# Designing a minibinder against Marseilleviridae thymidine kinase

The target is thymidine kinase from Marseilleviridae.

Target sequence: MYSNSGLEIICGPMRSGKTTELRRRLGVFSSIGFKVLYVNSSKDTRKGPDNSTNFSTHNSELSGRNNAFPSQKVLFIKDIDFTDFDVIGIDEAQFFKEEDFALRVMNIVRSGKRVILSGLDGDSTQKKMGKILSLIPQADTVSKLLASCEFCAKKKLMVPAPFTKRLSDEQEQEVIGNDYASVCRACL

Starting minibinder: RRVREIPDKREAAALMLSADPSQNRAELEAEAKKAGFGSNSDVALSPDGKYIYVLDNDEKKFYRIDR

Structure prediction before any mutation:
């Protein structure tokens, strides 16, 4: 008997399209009849693409914007109400730092569900971030996405960016418009 | 013909889910736009790079674009 259970990991730096890829996968599962759930951390105070606490859009140039997915905002993985769903997408998974993170995620998988984690893999010093990487040995797939290097983009060059750099120079912060930039190794 | 519908939804979904995420998603979206797909479409690149898979969310139909 076929089981839909499994674990997928999407990781990479800021602005690498992780949330877009998560939404794409959830959308494909939904289009063939699976019940999907989008989950985000209560610690994530950033607005979604549609300025709401739910995964829903009206005007989008990207996938997943035709309808809202059911969504939950939780503080801990144990607080996710997943019983009625087949596929659970967990966005910004680096915010879940509880000691039993991996156990709780794998409990969802072992209950017959598919879990797709999306989150940052490294901080601005290239050290591991959160507990998402501890689940790599358990994952059916791992996708590391790349951003576009924001400094190379100022030179009109399309260079992949694996890294997040904290901008300590106020002049760089003003030019980039943020305290952080996605950068290639040469610009690190 | 560059564009072909994949009418079997399970086959189409398996193809889209098996496709690698792309570093150049904007490029893939631009190619899909040239083929006549609107902004409410999901795109994915086949592992060998020969095809772009498209889920048209307005029509709820799946397509393959030969690159």
């Amino acid at each position: 008997m076929y089981s839909n259970s499994g674990l997928e990991i999407i990781c990479g730096p800021m602005r690498s399209g992780k949330t877009t890829e998560l939404r794409r996968r959830l959308g494909v599962f939904s289009s063939i009849g699976f019940k999907v759930l989008y989950v985000n951390s209560s610690k994530d105070t950033r607005k979604g693409p549609d300025n709401s606490t739910n995964f829903s859009t009206h005007n989008s140039e990207l996938s997943g914007r035709n309808n809202a997915f059911p969504s939950q905002k939780v503080l801990f993985i144990k607080d996710i109400d997943f019983t009625d769903f087949d596929v659970i997408g967990i966005d910004e998974a680096q915010f879940f730092k509880e000691e039993d993170f991996a156990l709780r995620v794998m409990n969802i998988v072992r209950s017959g569900k598919r879990v797709i984690l999306s989150g940052l893999d490294g901080d601005s010093t290239q050290k591991k971030m959160g507990k998402i990487l501890s689940l790599i040995p358990q994952a059916d797939t791992v996708s590391k996405l790349l951003a576009s290097c924001e400094f190379c983009a100022k030179k009109k060059l399309m260079v992949p960016a694996p890294f997040t750099k904290r901008l300590s120079d106020e002049q760089e912060q003003e030019v980039i418009g943020n305290d952080y930039a996605s950068v290639c190794r040469a610009c690190l | 013909r560059r564009v072909r519908e994949i009418p079997d939804k399970r086959e189409a979904a398996a193809l889209m889910l098996s496709a690698d995420p792309s570093q150049n998603r904007a490029e893939l979206e631009a190619e899909a736009k040239k083929a006549g797909f609107g902004s409410n479409s999901d795109v994915a690149l086949s592992p060998d790079g020969k095809y772009i898979y498209v889920l048209d969310n307005d029509e709820k139909k799946f397509y393959r674009i030969d690159r």

Every structure and every change in binding described here is a computational prediction, unconfirmed by measurement.

## 1. Asp42Asn

Would you estimate that Asp42Asn improves, impairs or maintains binding? It is predicted to improve it, and this candidate becomes the incumbent.

On the binder's second strand, aspartate rests against the target's Arg24, whereas asparagine hydrogen-bonds to that residue's backbone. An amide can donate a hydrogen bond where a carboxylate cannot, which may explain the gain. The binder also shifts, bringing its Ala14 against the target's Tyr2.

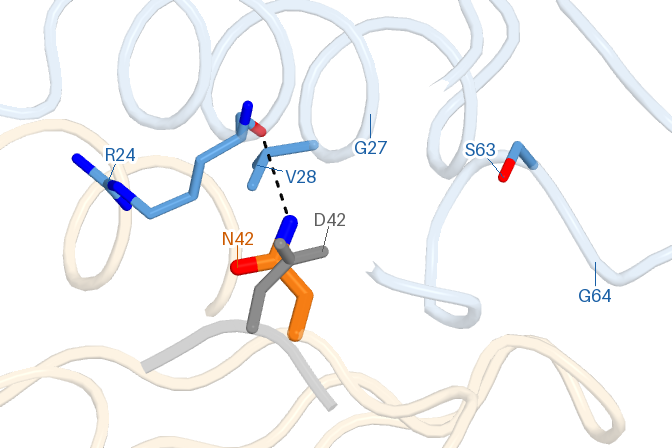
Asp42Asn near the target's Arg24, Gly27 and Val28, with the old side chain gray, the new one orange and target residues blue. In every panel, a dashed line is a polar contact in that particular model; the description keeps to bonds found in a majority of the models.

## 2. Ala19Ser

If we swap in Ala19Ser, does the binder hold the target any differently? Not really; predicted binding is about the same, so the incumbent stays.

Either side chain at this loop position only grazes the target's Arg24, and the added hydroxyl finds no partner on the target. The binder's Ala14 leaves the target's Tyr2 at no evident cost.

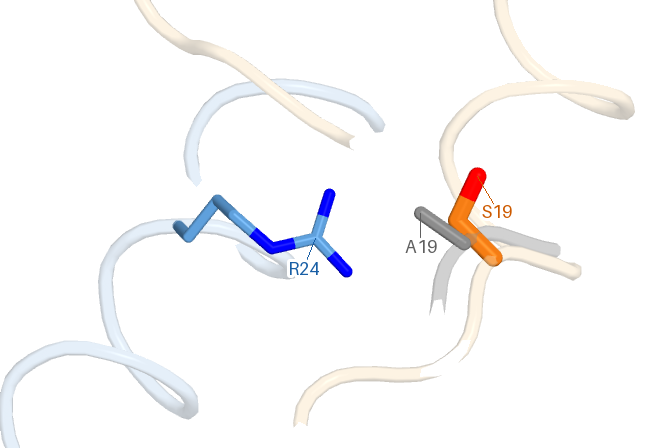
Ala19Ser beside the target's Arg24.

## 3. Ala44Pro

Does Ala44Pro weaken the interaction? Yes, the prediction is weaker, and the mutation is dropped.

Proline presses against the target's Arg24, which alanine merely brushes. But the binder shifts and, despite new contacts elsewhere, loses the hydrogen bond from its Asn42. Proline lacks a backbone NH and suits strands poorly, so it may distort the second strand, which carries both residues.

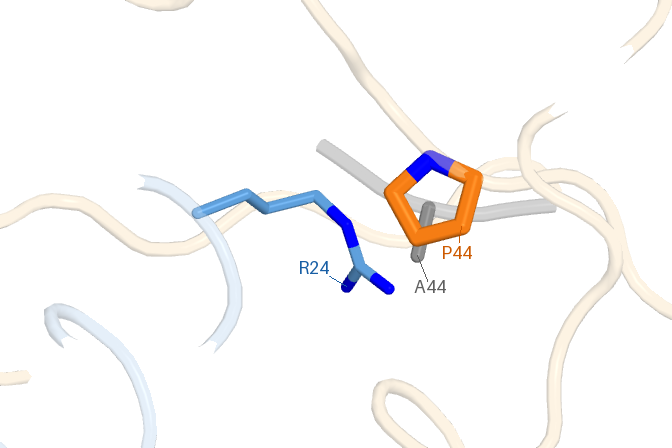
Ala44Pro next to the target's Arg24.

## 4. Leu55Met

Will Leu55Met improve, impair or maintain binding? It likely impairs it, according to the prediction, so leucine stays.

From the binder's third strand, leucine sits against the target's Ser31. Methionine keeps that contact and also reaches the target's Gly27, so the contacts alone do not explain the loss. Perhaps a compact, branched side chain fits better than a long, flexible one.

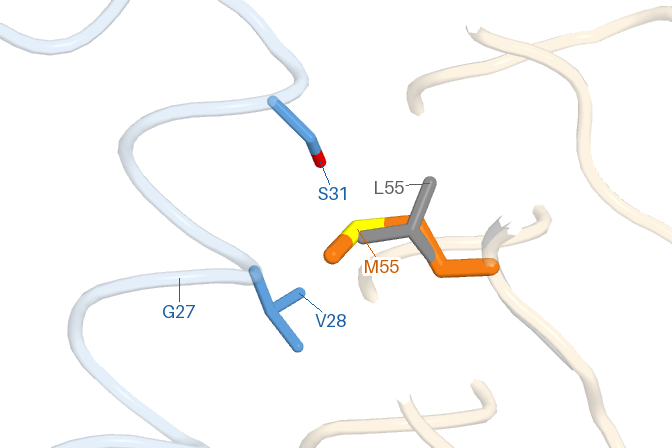
Leu55Met with the target's Gly27, Val28 and Ser31.

## 5. Ser39Arg

With Ser39Arg, does the binder's grip change? Not appreciably in the model, and the incumbent stands.

In this binder loop, serine skims the target's Ser60 and arginine skims its Arg65. Neither engages firmly, which is probably why the extra length and charge matter so little.

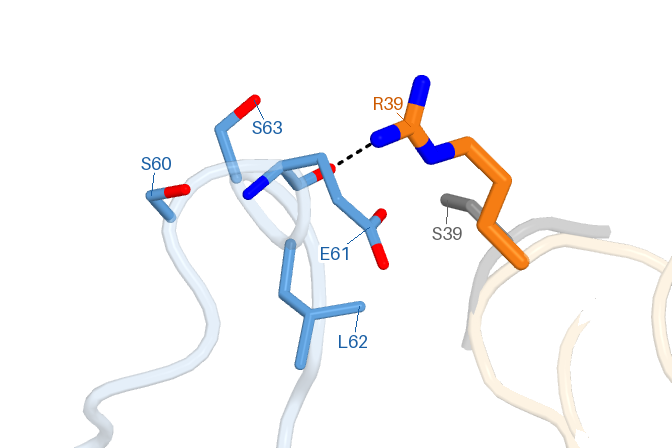
Ser39Arg near the target's Ser60, Glu61, Leu62 and Ser63.

## 6. Met16Trp

Does Met16Trp weaken the interaction? Yes, predicted binding falls sharply, and the candidate is set aside.

Met16, in the binder's first helix, lies against the target's Val28 and makes a backbone hydrogen bond with its Arg24. With tryptophan, no reliable bound arrangement emerges. The rigid indole is plausibly too bulky for a space that methionine can bend into.

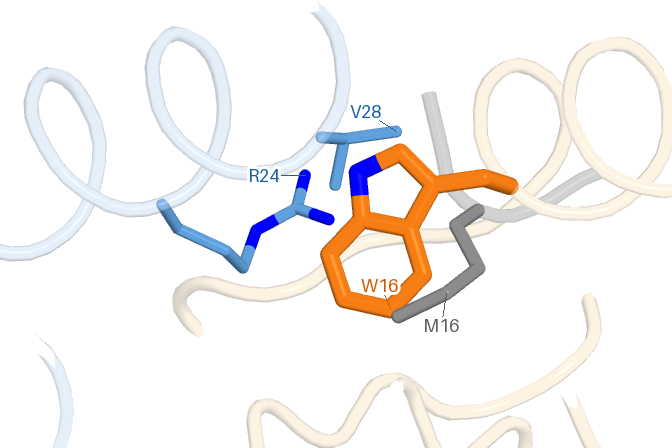
Met16Trp laid onto the earlier design's pose, with the target's Arg24 and Val28.

## 7. Leu55Gln

What is your estimate for Leu55Gln: improved, impaired or maintained binding? Impaired, the prediction says, and we keep the incumbent.

Glutamine gives up leucine's contact with the target's Ser31, instead touching Val28 and hydrogen-bonding to the backbone of Gly27. The binder's Asn40 gains a hydrogen bond too, yet these additions do not compensate. As with methionine, leucine's branched shape may be what is missing.

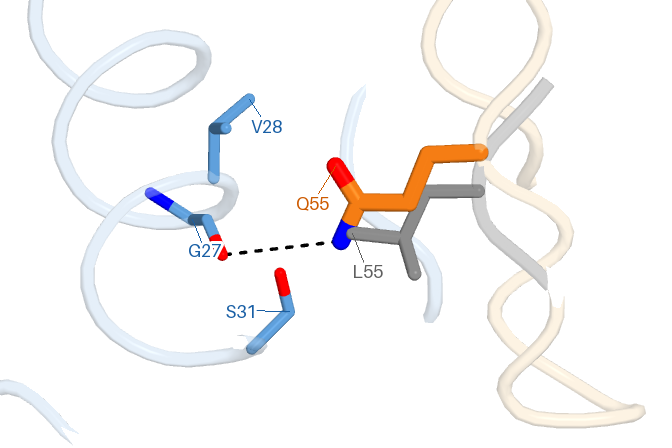
Leu55Gln with the target's Gly27, Val28 and Ser31.

## 8. Ala14Leu, Arg25Ala and Asn42His

If we swap in Ala14Leu, Arg25Ala and Asn42His together, does the binder hold on differently? Yes, it is expected to lose some hold, and none is kept.

In the incumbent, Ala14 touches the target's Tyr2, and Asn42 bonds to the target's Arg24 backbone. The binder's Arg25, in its second helix, meets the target's Thr20 and forms a salt bridge with Glu21. The candidate cannot be placed with confidence, and we cannot tell which mutation is responsible.

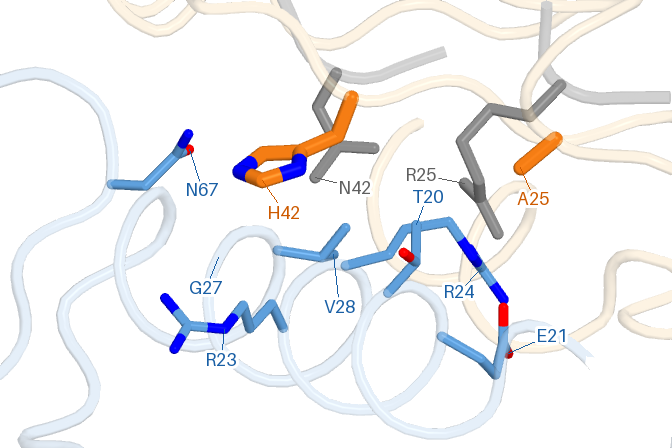
Asn42His and Arg25Ala near the target's Thr20, Glu21, Arg24 and Val28.

## 9. Asn40Pro

Is the interaction weakened by Asn40Pro? Yes, greatly so in the prediction, and asparagine remains.

This loop residue has only a glancing contact with the target's Arg65, yet proline leaves the complex without a dependable pose. So slight a contact hardly accounts for that. Proline may forbid a backbone shape that the loop needs.

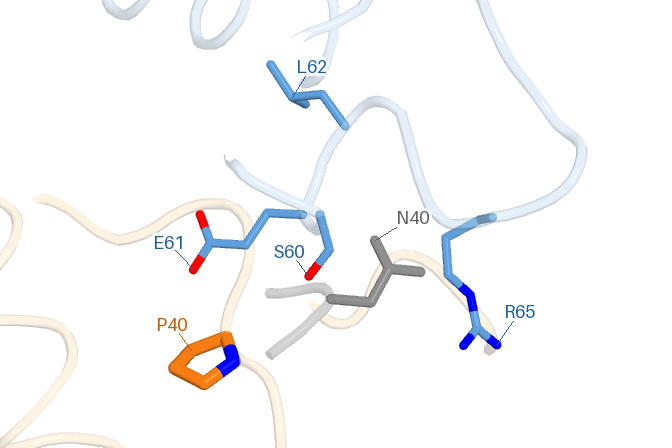
Asn40Pro laid onto the earlier design's pose, near the target's Ser60, Glu61, Leu62 and Arg65.

## 10. Phe62Trp

Should Phe62Trp improve, impair or maintain binding? It is predicted to impair it, so the incumbent is unchanged.

On the binder's fourth strand, phenylalanine rests on the target's Ile32, while tryptophan covers Ser31 as well. The binder shifts, gaining contacts through its Lys9 and Pro21 but losing the Asn42 hydrogen bond. The larger ring may push the binder off a better seating.

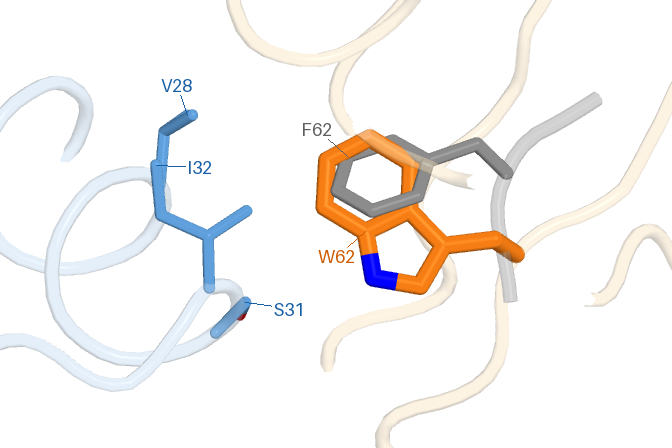
Phe62Trp with the target's Val28, Ser31 and Ile32.

## 11. Ala13Val

Swap in Ala13Val: does the binder hold on any differently? Yes, its modelled hold is far weaker, and alanine is retained.

The methyl of Ala13, in the binder's first helix, nestles against the target's Ile32. Valine yields no trustworthy pose. Its branched side chain may crowd a close fit, and it also suits a helix less well.

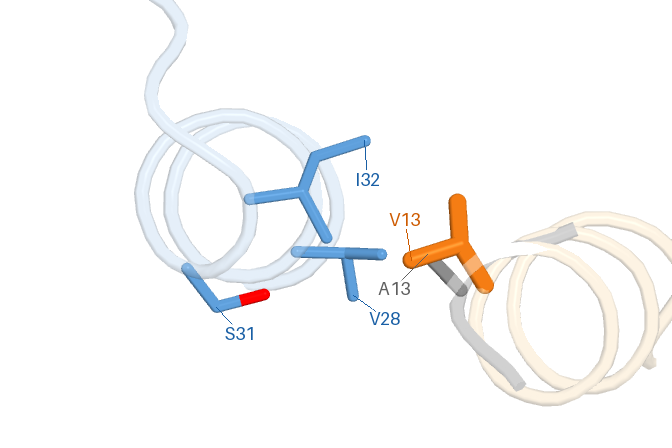
Ala13Val facing the target's Val28, Ser31 and Ile32.

## 12. Leu17Phe

Does Leu17Phe weaken the interaction? Yes, the computed loss is large, and the mutation is discarded.

One helical turn along from Ala13, the binder's Leu17 fits among the target's Tyr2, Arg25, Val28 and Phe29. With phenylalanine, the binder's placement becomes uncertain. Both side chains are hydrophobic, so size and shape are the likely trouble.

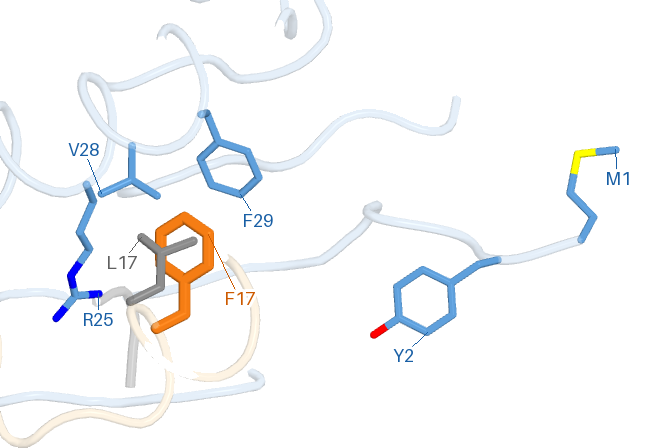
Leu17Phe among the target's Tyr2, Arg25, Val28 and Phe29.

## 13. Asn57Gln

Do you expect Asn57Gln to improve, impair or maintain binding? The prediction is an improvement, and this candidate takes over as the incumbent.

Asparagine in this binder loop has no lasting contact with the target. Glutamine, one methylene longer, just reaches the target's Gly27, while the binder's Leu55 gains contact with the target's Val28. The extra reach may help this edge settle, though such modest changes are only a partial explanation.

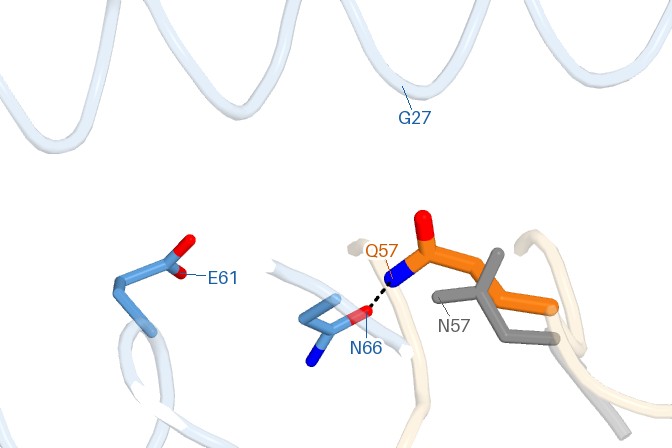
Asn57Gln near the target's Gly27, Glu61 and Asn66.

## 14. Pro21Gly, Glu29Ala and Asn42Thr

If we introduce Pro21Gly, Glu29Ala and Asn42Thr, does the hold change? Yes, it is predicted to loosen greatly, and all three are dropped.

In a binder loop, Pro21 sits against the target's Glu21 and Leu145, whereas glycine only brushes Glu21 and Arg24. Threonine still touches the target's Arg24 but lacks asparagine's hydrogen bond. Alanine removes a negative charge near the target's Glu61. Any relief from repulsion seems outweighed, though the blame cannot be apportioned.

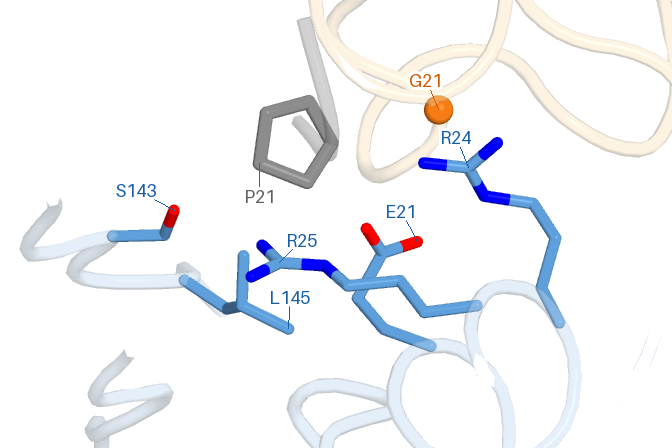
Pro21Gly with the target's Glu21, Arg24 and Leu145.

## 15. Ala14Met

Does Ala14Met weaken the interaction? No, predicted binding is essentially unaffected, and the incumbent stays.

The binder's Ala14 no longer has a consistent contact with the target, and methionine makes none either. This spot on the first helix apparently has room to spare.

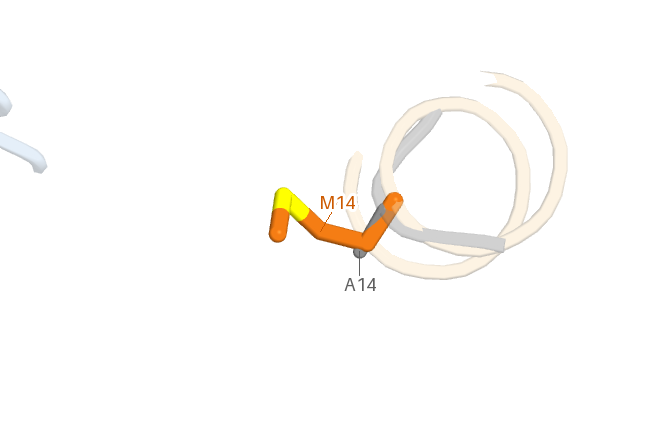
Ala14Met, with no target residue close enough to be drawn.

## 16. Ser18Ala, Arg25Phe and Glu29Leu

Will Ser18Ala, Arg25Phe and Glu29Leu together improve, impair or maintain binding? They are predicted to improve it greatly, and this candidate becomes the incumbent.

The binder's Arg25 pairs with the target's Glu21 but lies close to the target's positively charged Arg24. Phenylalanine gives up the salt bridge, keeps contact with Thr20, and settles against Arg24 and Leu62. Leucine at binder position 29 makes no stable target contact but removes the like charge near the target's Glu61. The binder's Ala18 lightly touches the target's Tyr2, and its Pro21 gains the target's Ser143. Better packing with less repulsion is a plausible reason, but no mutation can be credited alone.

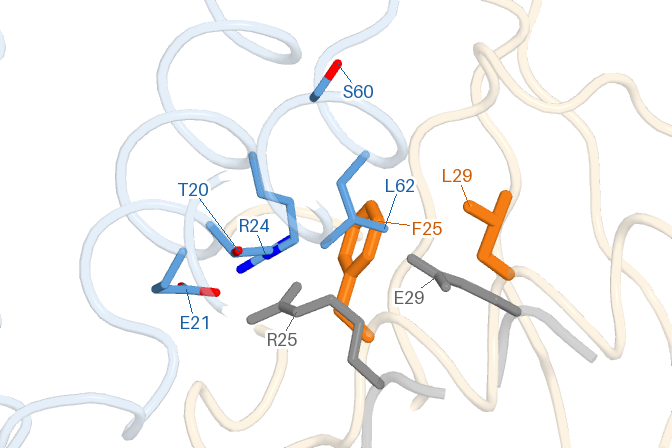
Arg25Phe and Glu29Leu near the target's Thr20, Glu21, Arg24 and Leu62.

## What this target wants

The best design carries Ser18Ala, Arg25Phe, Glu29Leu, Asp42Asn and Asn57Gln. It is predicted to bind far better than the starting design, with a confidently modelled interface.

Final minibinder: RRVREIPDKREAAALMLAADPSQNFAELLAEAKKAGFGSNSNVALSPDGKYIYVLDQDEKKFYRIDR

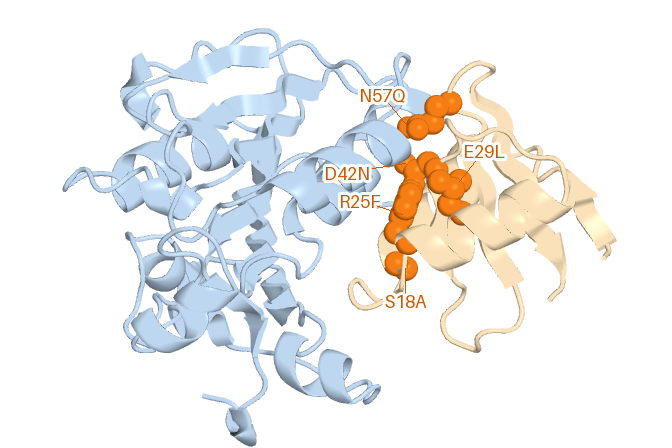
The final complex, with the target pale blue, the binder pale orange and the side chains that differ from the start as orange spheres.

The predictions favor closely fitted nonpolar side chains along the target helix running through Arg24, Val28 and Ile32. The binder needs small Ala13, flexible Met16 and branched Leu17, flanked by Leu55 and Phe62 from its strands. Its Pro21 covers the target's Glu21, Ser143 and Leu145.

Around the target's Arg24, they favor a neutral amide at binder position 42 that bonds to the backbone. They also favor an aromatic ring at 25 and no charge at 29, though these succeed only as part of a combination. At the edge, the binder's Gln57 and Asp58 hydrogen-bond to the target's Asn67 and Asn66 respectively in the final model, and its Asn40 rests on Asn66. Binder positions 14, 19 and 39 tolerate the substitutions tried.

The predictions argue against extra bulk at binder positions 13, 16, 17 and 62, longer flexible side chains at 55, and proline at 40 or 44. New contacts are no guarantee of better predicted binding, especially when they cost the Asn42 hydrogen bond.